# Edits to a nanobody against a VRR-NUC domain-containing protein

The target was a bacterial VRR-NUC domain-containing protein.

Target sequence: MRERDIQALIKQYLQLKGWFVVKIHQSLGSYRGIADLYALKDGEHVWIEVKTPKGRTSKYQERFKEEIESHGGRYIVARGIEDLQKAGL

Starting nanobody, numbered sequentially rather than by an antibody scheme: QVQLVESGGGLVQPGGRLRLSCAASGFDSNPFLMQWYRQSPGTERELVAAILTLTGITDYGDSVKGRFTISRDNAKTTVYLEMNSLKPEDTATYYCSARQDDDRYWGRGTQVTVSS

Backbone model:
């Protein structure tokens, strides 16, 4: 399953659970390493980086994760719906 | 062209049972999120049940948990809502909705009336 197929599945799952989900399109000027998805529900914010089963996070993605978490945000690396369920989503 | 057609609404006594159907057409083979909403006059639409067509994962509104069951027929692109132990407060127009990516589609609705 390609990464974009996993991303679509994750988006649909979050929508089923009542989240407003936004796909982040990276372009010139985007924050380097920004996550693939942003989700909002009842004031709770979650950034989601989507990976294939063997995909690895880059140093830029790790820096973005650190920035989110150091500011009290929530950041999840998801390879499928199971990872979201384990995170309580 | 995407179309959603609900059927199975009607008048039923409290404690009764009813099955709604939503036939979806015009979708490619891509998976989609199917939902049932309901609305009574003077209220906002309320999510009743949802199912992911690819995985079969479901979710329900609190007011219907344990009484309603959403299901799908893989062969017919049809989604069902089995409604048991119906109460007068379940009286509403029931709408089928489908989501695919950022697009949302609505059916025309079917009336369910629970009255003695």
């Amino acid at each position: 399953m390609r990464e974009r197929d996993i991303q679509a599945l994750i988006k649909q799952y979050l929508q089923l659970k009542g989240w407003f989900v936004v796909k982040i399109h990276q372009s010139l000027g985007s924050y380097r390493g920004i996550a693939d998805l942003y989700a909002l529900k009842d004031g709770e914010h979650v950034w989601i980086e989507v990976k294939t089963p063997k995909g690895r996070t880059s140093k830029y993605q790790e820096r973005f994760k650190e920035e989110i978490e150091s500011h009290g945000g929530r950041y999840i690396v998801a390879r499928g719906i199971e990872d979201l369920q384990k995170a309580g989503l | 062209q995407v179309q959603l057609v609900e059927s199975g609404g009607g008048l039923v006594q409290p404690g009764g049972r009813l099955r709604l159907s939503c036939a979806a057409s015009g979708f490619d083979s891509n998976p989609f999120l199917m939902q049932w909403y309901r609305q009574s006059p003077g209220t906002e639409r309320e999510l009743v049940a949802a199912i992911l067509t690819l995985t079969g994962i479901t979710d329900y509104g609190d007011s219907v948990k344990g009484r309603f069951t959403i299901s799908r027929d893989n062969a017919k692109t049809t989604v069902y809502l089995e409604m048991n132990s119906l109460k007068p407060e379940d009286t509403a127009t029931y709408y089928c909705s489908a989501r695919q990516d950022d697009d949302r589609y609505w059916g025309r609705g079917t009336q369910v009336t629970v009255s003695s």

Every structure and effect described here came from computational prediction, and none was measured.

## 1. Mutant F32L

When F32L was applied to the starting binder, predicted binding went up. Phe32, in CDR1, only grazed the target's Gln12, and leucine did the same, so the contacts did not explain the gain. The edit was carried forward.

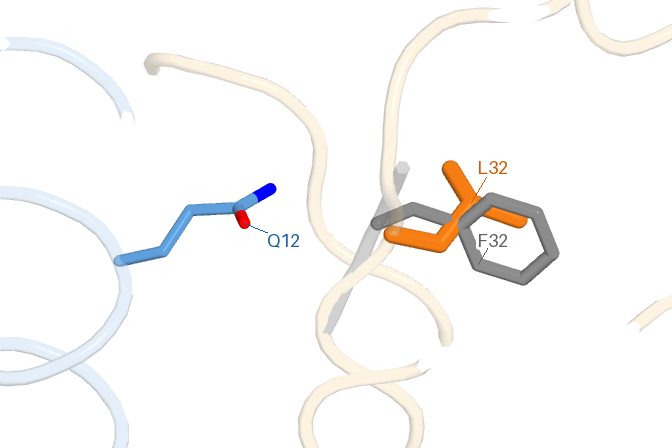
F32L beside the target's Gln12, with the old side chain in gray, the new one in orange and the target residue in blue. Throughout, dashed lines are the polar contacts of just the one model drawn; the text goes by what most predictions agree on, which may be fewer bonds.

## 2. Mutant A50V

Carrying A50V, the binder was predicted to bind far more weakly than the best design so far. Ala50, in CDR2, had rested against Leu16 on a target helix, and with valine the binder could not be placed reliably. The site may have lacked room for a branched side chain.

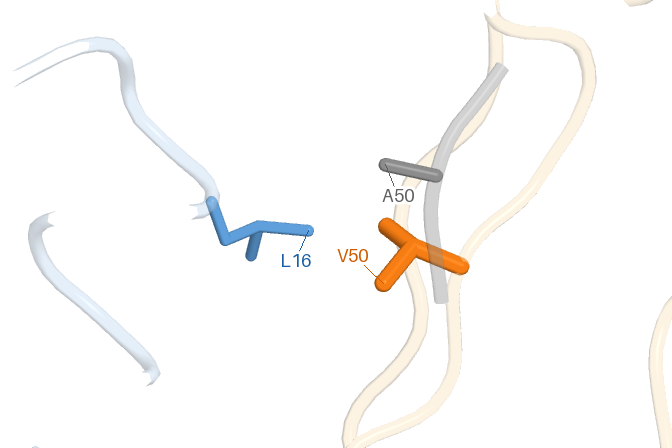
A50V beside the target's Leu16.

## 3. Mutant A50W

Under A50W, modelled affinity for the target fell steeply. A bulky indole replaced the methyl group that had met the target's Leu16, and again no dependable complex emerged. Both edits at position 50 suggested a tight space, and alanine stayed.

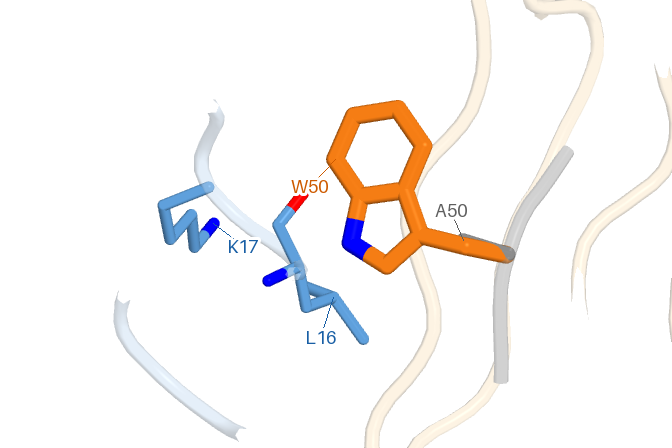
A50W laid onto the earlier design's pose, with the target's Leu16 and Lys17.

## 4. Mutant D102N

With D102N applied, predicted binding went down. Asp102, in CDR3, had formed a salt bridge with the target's Lys11, whereas asparagine offered only a hydrogen bond. Since the two side chains are similar in size, the lost charge was the likely cause.

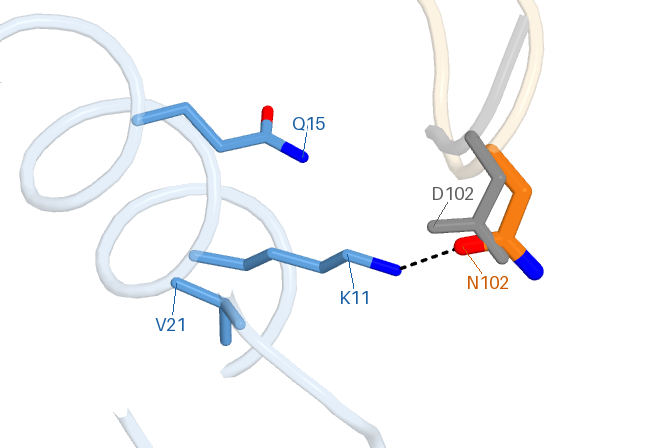
D102N with the target's Lys11, Gln15 and Val21.

## 5. Mutant L52F

Bearing L52F, the binder was greatly impaired in computed binding. Leu52, in CDR2, had nestled among the target's Gln12, Tyr13 and Leu16. A rigid ring may have been too large there, although the mutant's position was too uncertain to show this.

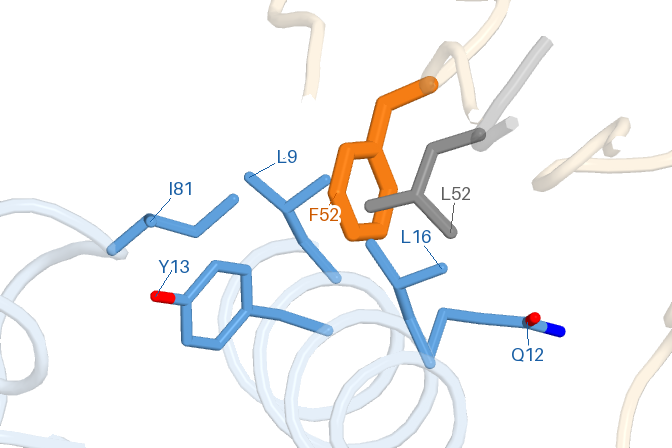
L52F among the target's Leu9, Gln12, Tyr13, Leu16 and Ile81.

## 6. Mutant D102E

Under D102E, expected affinity dropped sharply. Glutamate kept the charge but only brushed the target's Lys11, and the binder's neighbouring Asp101 lost both its salt bridge to that lysine and its backbone hydrogen bond to the target's Gln15. Together with D102N, this implied that position 102 needed aspartate's short reach as well as its charge.

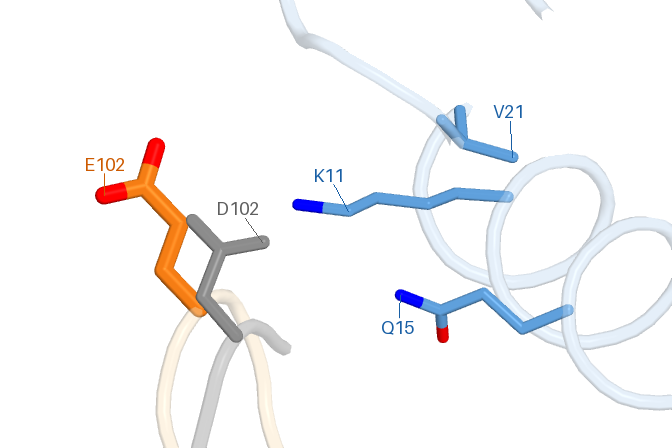
D102E with the target's Lys11, Gln15 and Val21.

## 7. Mutant L52Q, L54V

When L52Q and L54V were applied together, predicted binding went far down. Gln52 traded leucine's packing for a hydrogen bond to the backbone of the target's Leu9, while the binder's Val54 and Pro31 settled against that same residue. In CDR3, Asp101 lost its links to the target's Lys11 and Gln15. The new contacts apparently did not repay these losses, but neither edit could be blamed alone.

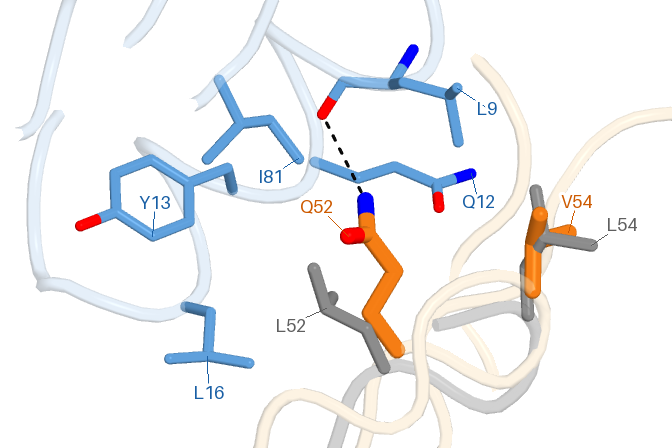
L52Q and L54V with the target's Leu9, Gln12, Tyr13, Leu16 and Ile81.

## 8. Mutant R99N

Carrying R99N, the binder was severely impaired in modelled binding. Arg99, in CDR3, had lain against the target's Gln15, and the mutant gave no trustworthy arrangement of the two chains. Asparagine was perhaps too short to stand in for arginine.

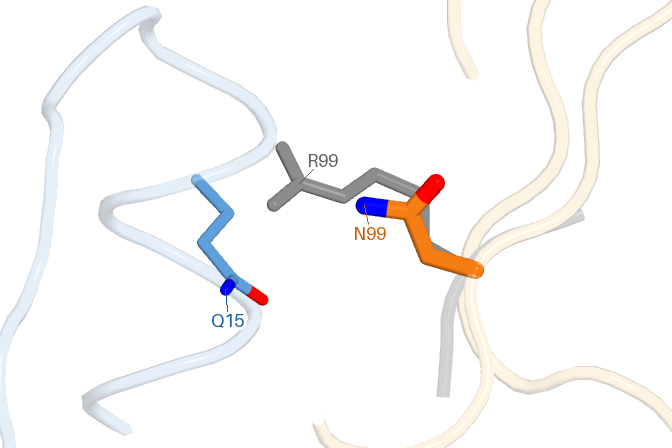
R99N beside the target's Gln15.

## 9. Mutant D28S, P31M

Under D28S and P31M, both in CDR1, predicted affinity went up. Met31 retained proline's backbone hydrogen bond to the target's Gln12 and added packing against its Ala8 and Leu9, a nonpolar patch suited to a flexible hydrophobic side chain. Position 28 made no lasting contact before or after. The added packing offered a plausible explanation, though the edits were not tested separately. Both joined F32L in the best design so far.

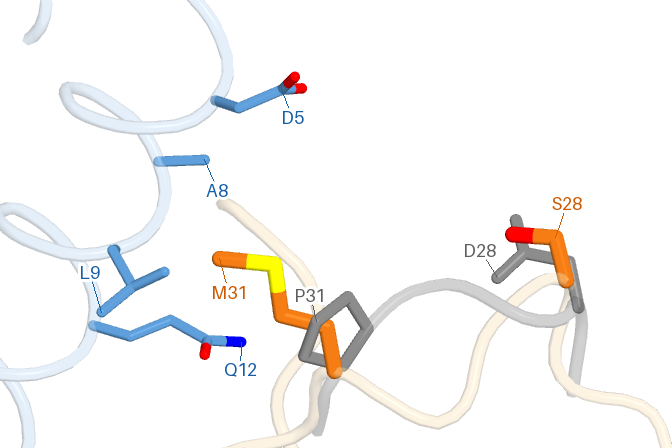
P31M and D28S with the target's Asp5, Ala8, Leu9 and Gln12.

## 10. Mutant L33D, I51V

Once L33D and I51V were introduced, computed binding fell steeply. Leu33, in CDR1, had packed against the target's Gln15 and Leu16, while Ile51, in CDR2, had only skimmed Leu16. The mutant could not be positioned with confidence. A charge beside the target's leucine may have been costly, but the effect of L33D was not isolated.

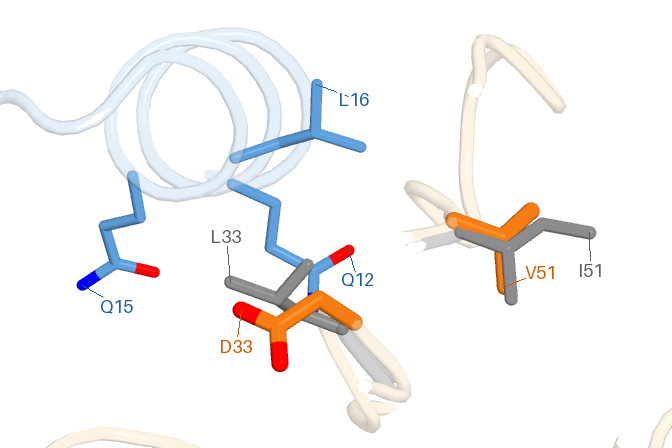
L33D and I51V laid onto the earlier design's pose, with the target's Gln12, Gln15 and Leu16.

## 11. Mutant R99Q

Carrying R99Q, the binder was about unchanged in predicted binding from the best design so far. Glutamine made only glancing contact with the target's Gln12 and Gln15, in place of arginine's packing against Gln15. The positive charge thus seemed dispensable, and the contrast with asparagine pointed to length. Arg99 was retained.

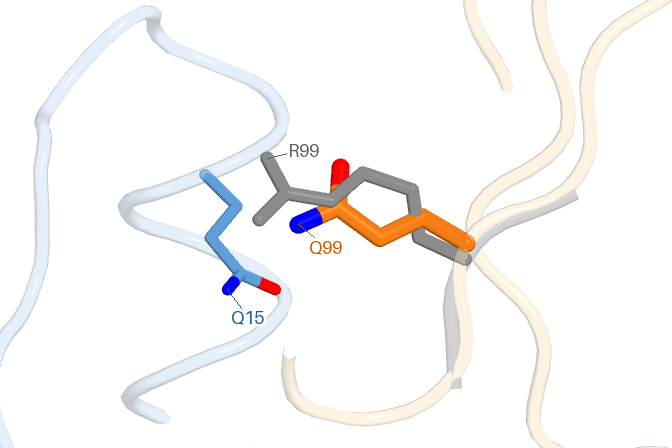
R99Q beside the target's Gln15.

## 12. Mutant I51M, I57M

Under I51M and I57M, modelled affinity went far down. These CDR2 positions kept their target partners, with Met51 lightly touching Leu16 and Met57 lying against Tyr13 and Ile81. However, the binder's Ala50 lost its packing against Leu16. Replacing the branched isoleucines may have shifted CDR2, through either edit or both.

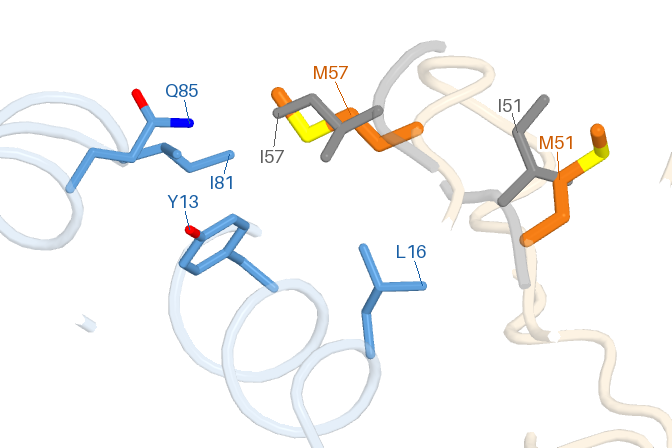
I57M and I51M with the target's Tyr13, Leu16, Ile81 and Gln85.

## 13. Mutant L33V

When L33V was applied, expected binding dropped sharply. Valine still met the target's Leu16, but leaned on Gln12 instead of Gln15. Hydrophobicity alone was evidently insufficient, and leucine's reach and shape probably mattered.

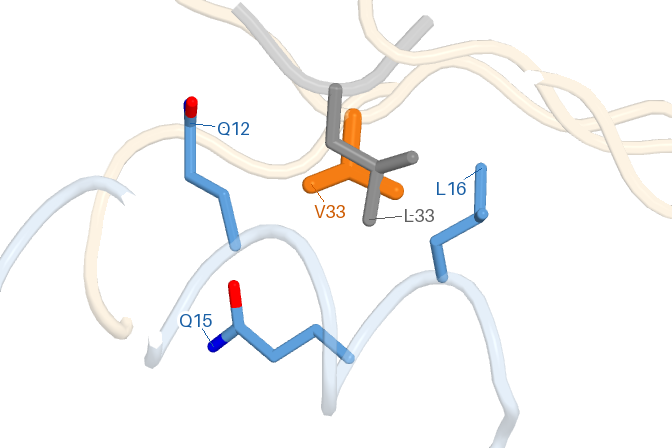
L33V with the target's Gln12, Gln15 and Leu16.

## 14. Mutant T55V, D101G

Bearing T55V and D101G, the binder was essentially unchanged in computed binding. In CDR2, Val55 packed against the target's Leu9, which threonine had scarcely reached. Gly101 gave up the salt bridge to the target's Lys11 but kept the backbone hydrogen bond to Gln15. Gain and loss may have cancelled, or both may have been small. Neither edit was kept.

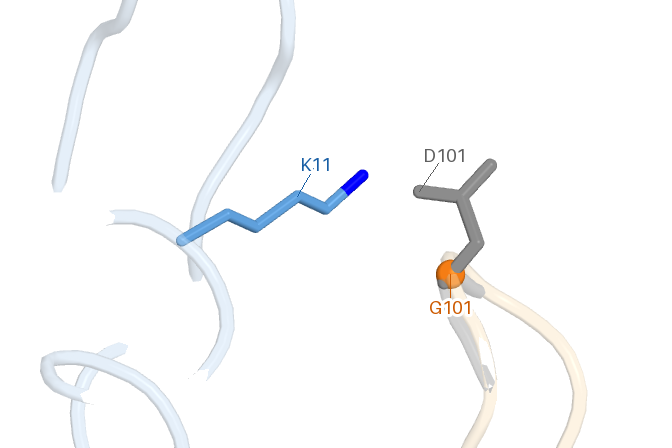
D101G beside the target's Lys11.

## 15. Mutant L33I, L54D

Under L33I and L54D, predicted affinity fell greatly. Ile33 held the target's Gln15 but lost Leu16, and Asp54 lost leucine's faint contact with the target's Leu9. The binder's Met31 also parted from Ala8 and Leu9, and its Leu52 from Tyr13, although its Ile57 gained packing against Leu16. Altered branching, a charge near a nonpolar patch, or both could have disturbed the fit.

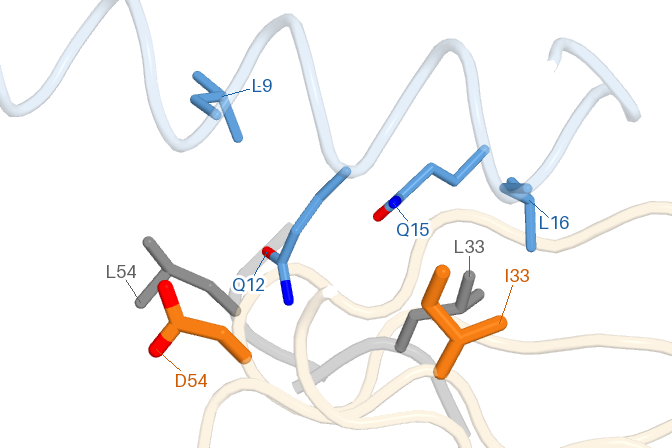
L33I and L54D with the target's Leu9, Gln12, Gln15 and Leu16.

## 16. Mutant D59E

With D59E applied, modelled binding stayed roughly flat. In the best design so far, Asp59 of CDR2 rested on the target's Leu16 and formed a salt bridge with Lys17. Glutamate preserved both and added packing against the lysine, so this site appeared to accept either acid. Aspartate stayed.

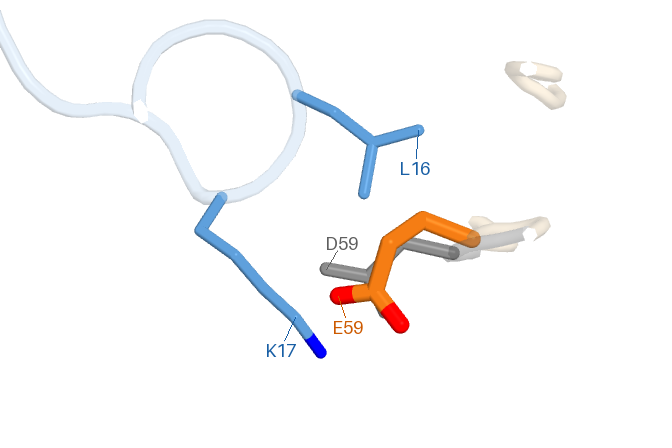
D59E with the target's Leu16 and Lys17.

## 17. Mutant I51V, T55L

Carrying I51V and T55L, the binder was impaired in predicted binding. Val51 grazed the target's Leu16 as isoleucine had, while Leu55 packed against the target's Leu9 more fully than threonine. These contacts did not account for the decline, which could not be assigned to either edit.

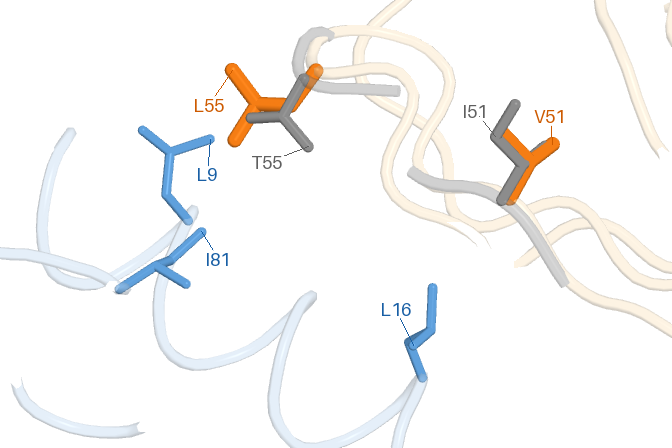
T55L and I51V with the target's Leu9, Leu16 and Ile81.

## 18. Mutant L33F

Under L33F, computed affinity went far down. The ring kept leucine's target partners, Gln15 and Leu16, and added Gln12. Elsewhere the binder's Asp59 and Asp101 lost their respective salt bridges to Lys17 and Lys11, and its Arg99 no longer packed against Gln15. The larger side chain may have wedged the surfaces apart.

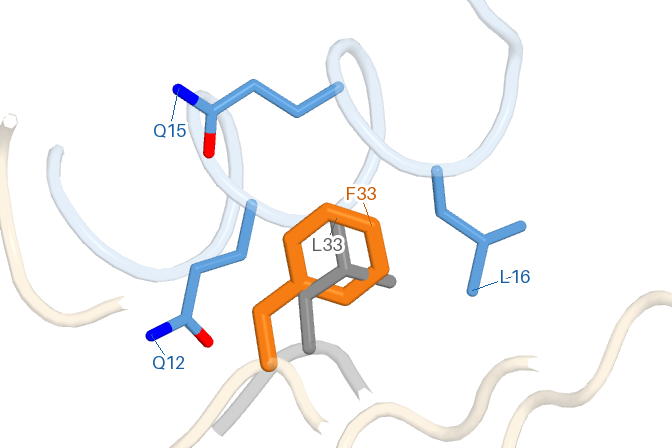
L33F with the target's Gln12, Gln15 and Leu16.

## 19. Mutant M31S, L52T

When M31S and L52T were applied, predicted binding stayed about level. Ser31 kept the backbone hydrogen bond to the target's Gln12 but lost the packing against Ala8 and Leu9. Thr52 held the target's Gln12 and Leu16 but released Tyr13. The binder's Ile57 gained contact with Leu16, which may have compensated. Neither edit was carried forward.

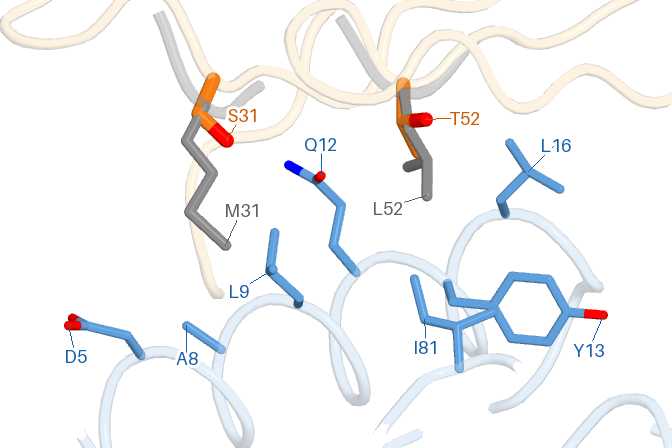
L52T and M31S with target residues including Ala8, Leu9, Gln12, Tyr13 and Leu16.

## The best design and what the target favored

The best design overall carried D28S, P31M and F32L. It was predicted to bind far better than the starting nanobody, with moderate confidence in the modelled interface.

Final sequence: QVQLVESGGGLVQPGGRLRLSCAASGFSSNMLLMQWYRQSPGTERELVAAILTLTGITDYGDSVKGRFTISRDNAKTTVYLEMNSLKPEDTATYYCSARQDDDRYWGRGTQVTVSS

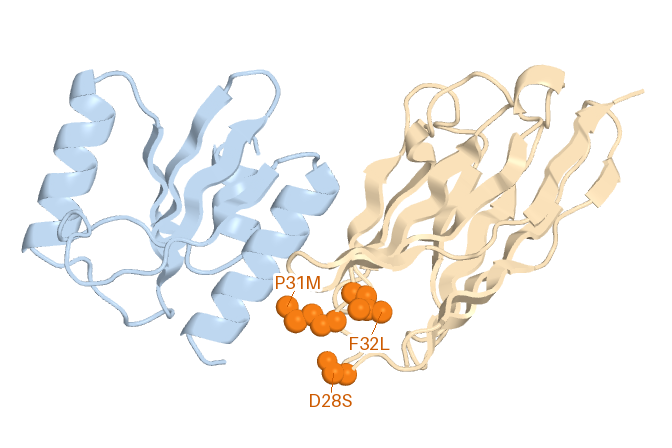
The final complex, with the target in pale blue, the binder in pale orange and the side chains that differ from the start as orange spheres.

The predictions favored a closely fitted, nonpolar core on the target's helical surface: the binder's Leu33, Ala50 and Leu52 around Leu16, and its Ile57 against Tyr13 and Ile81. Position 33 did best with leucine and position 50 with alanine. Position 52 accepted a compact threonine alongside M31S. At position 31, the backbone hydrogen bond to the target's Gln12 survived different side chains, and methionine's extra packing seemed useful but not essential.

Around this core, the predictions favored acids facing the target's lysines: aspartate specifically at 102 for Lys11, and either acid at 59 for Lys17. Position 101 could give up its charge alongside T55V, with its backbone hydrogen bond intact. Position 99 suited a long polar side chain near the target's Gln15.

The predictions argued against added bulk at 50, aromatic rings at 33 or 52, valine at 33, asparagine at 99, and neutralizing or lengthening Asp102. Every pair of edits that altered Ile51, Leu54 or Ile57 also fared worse, although the individual contributions remained unresolved.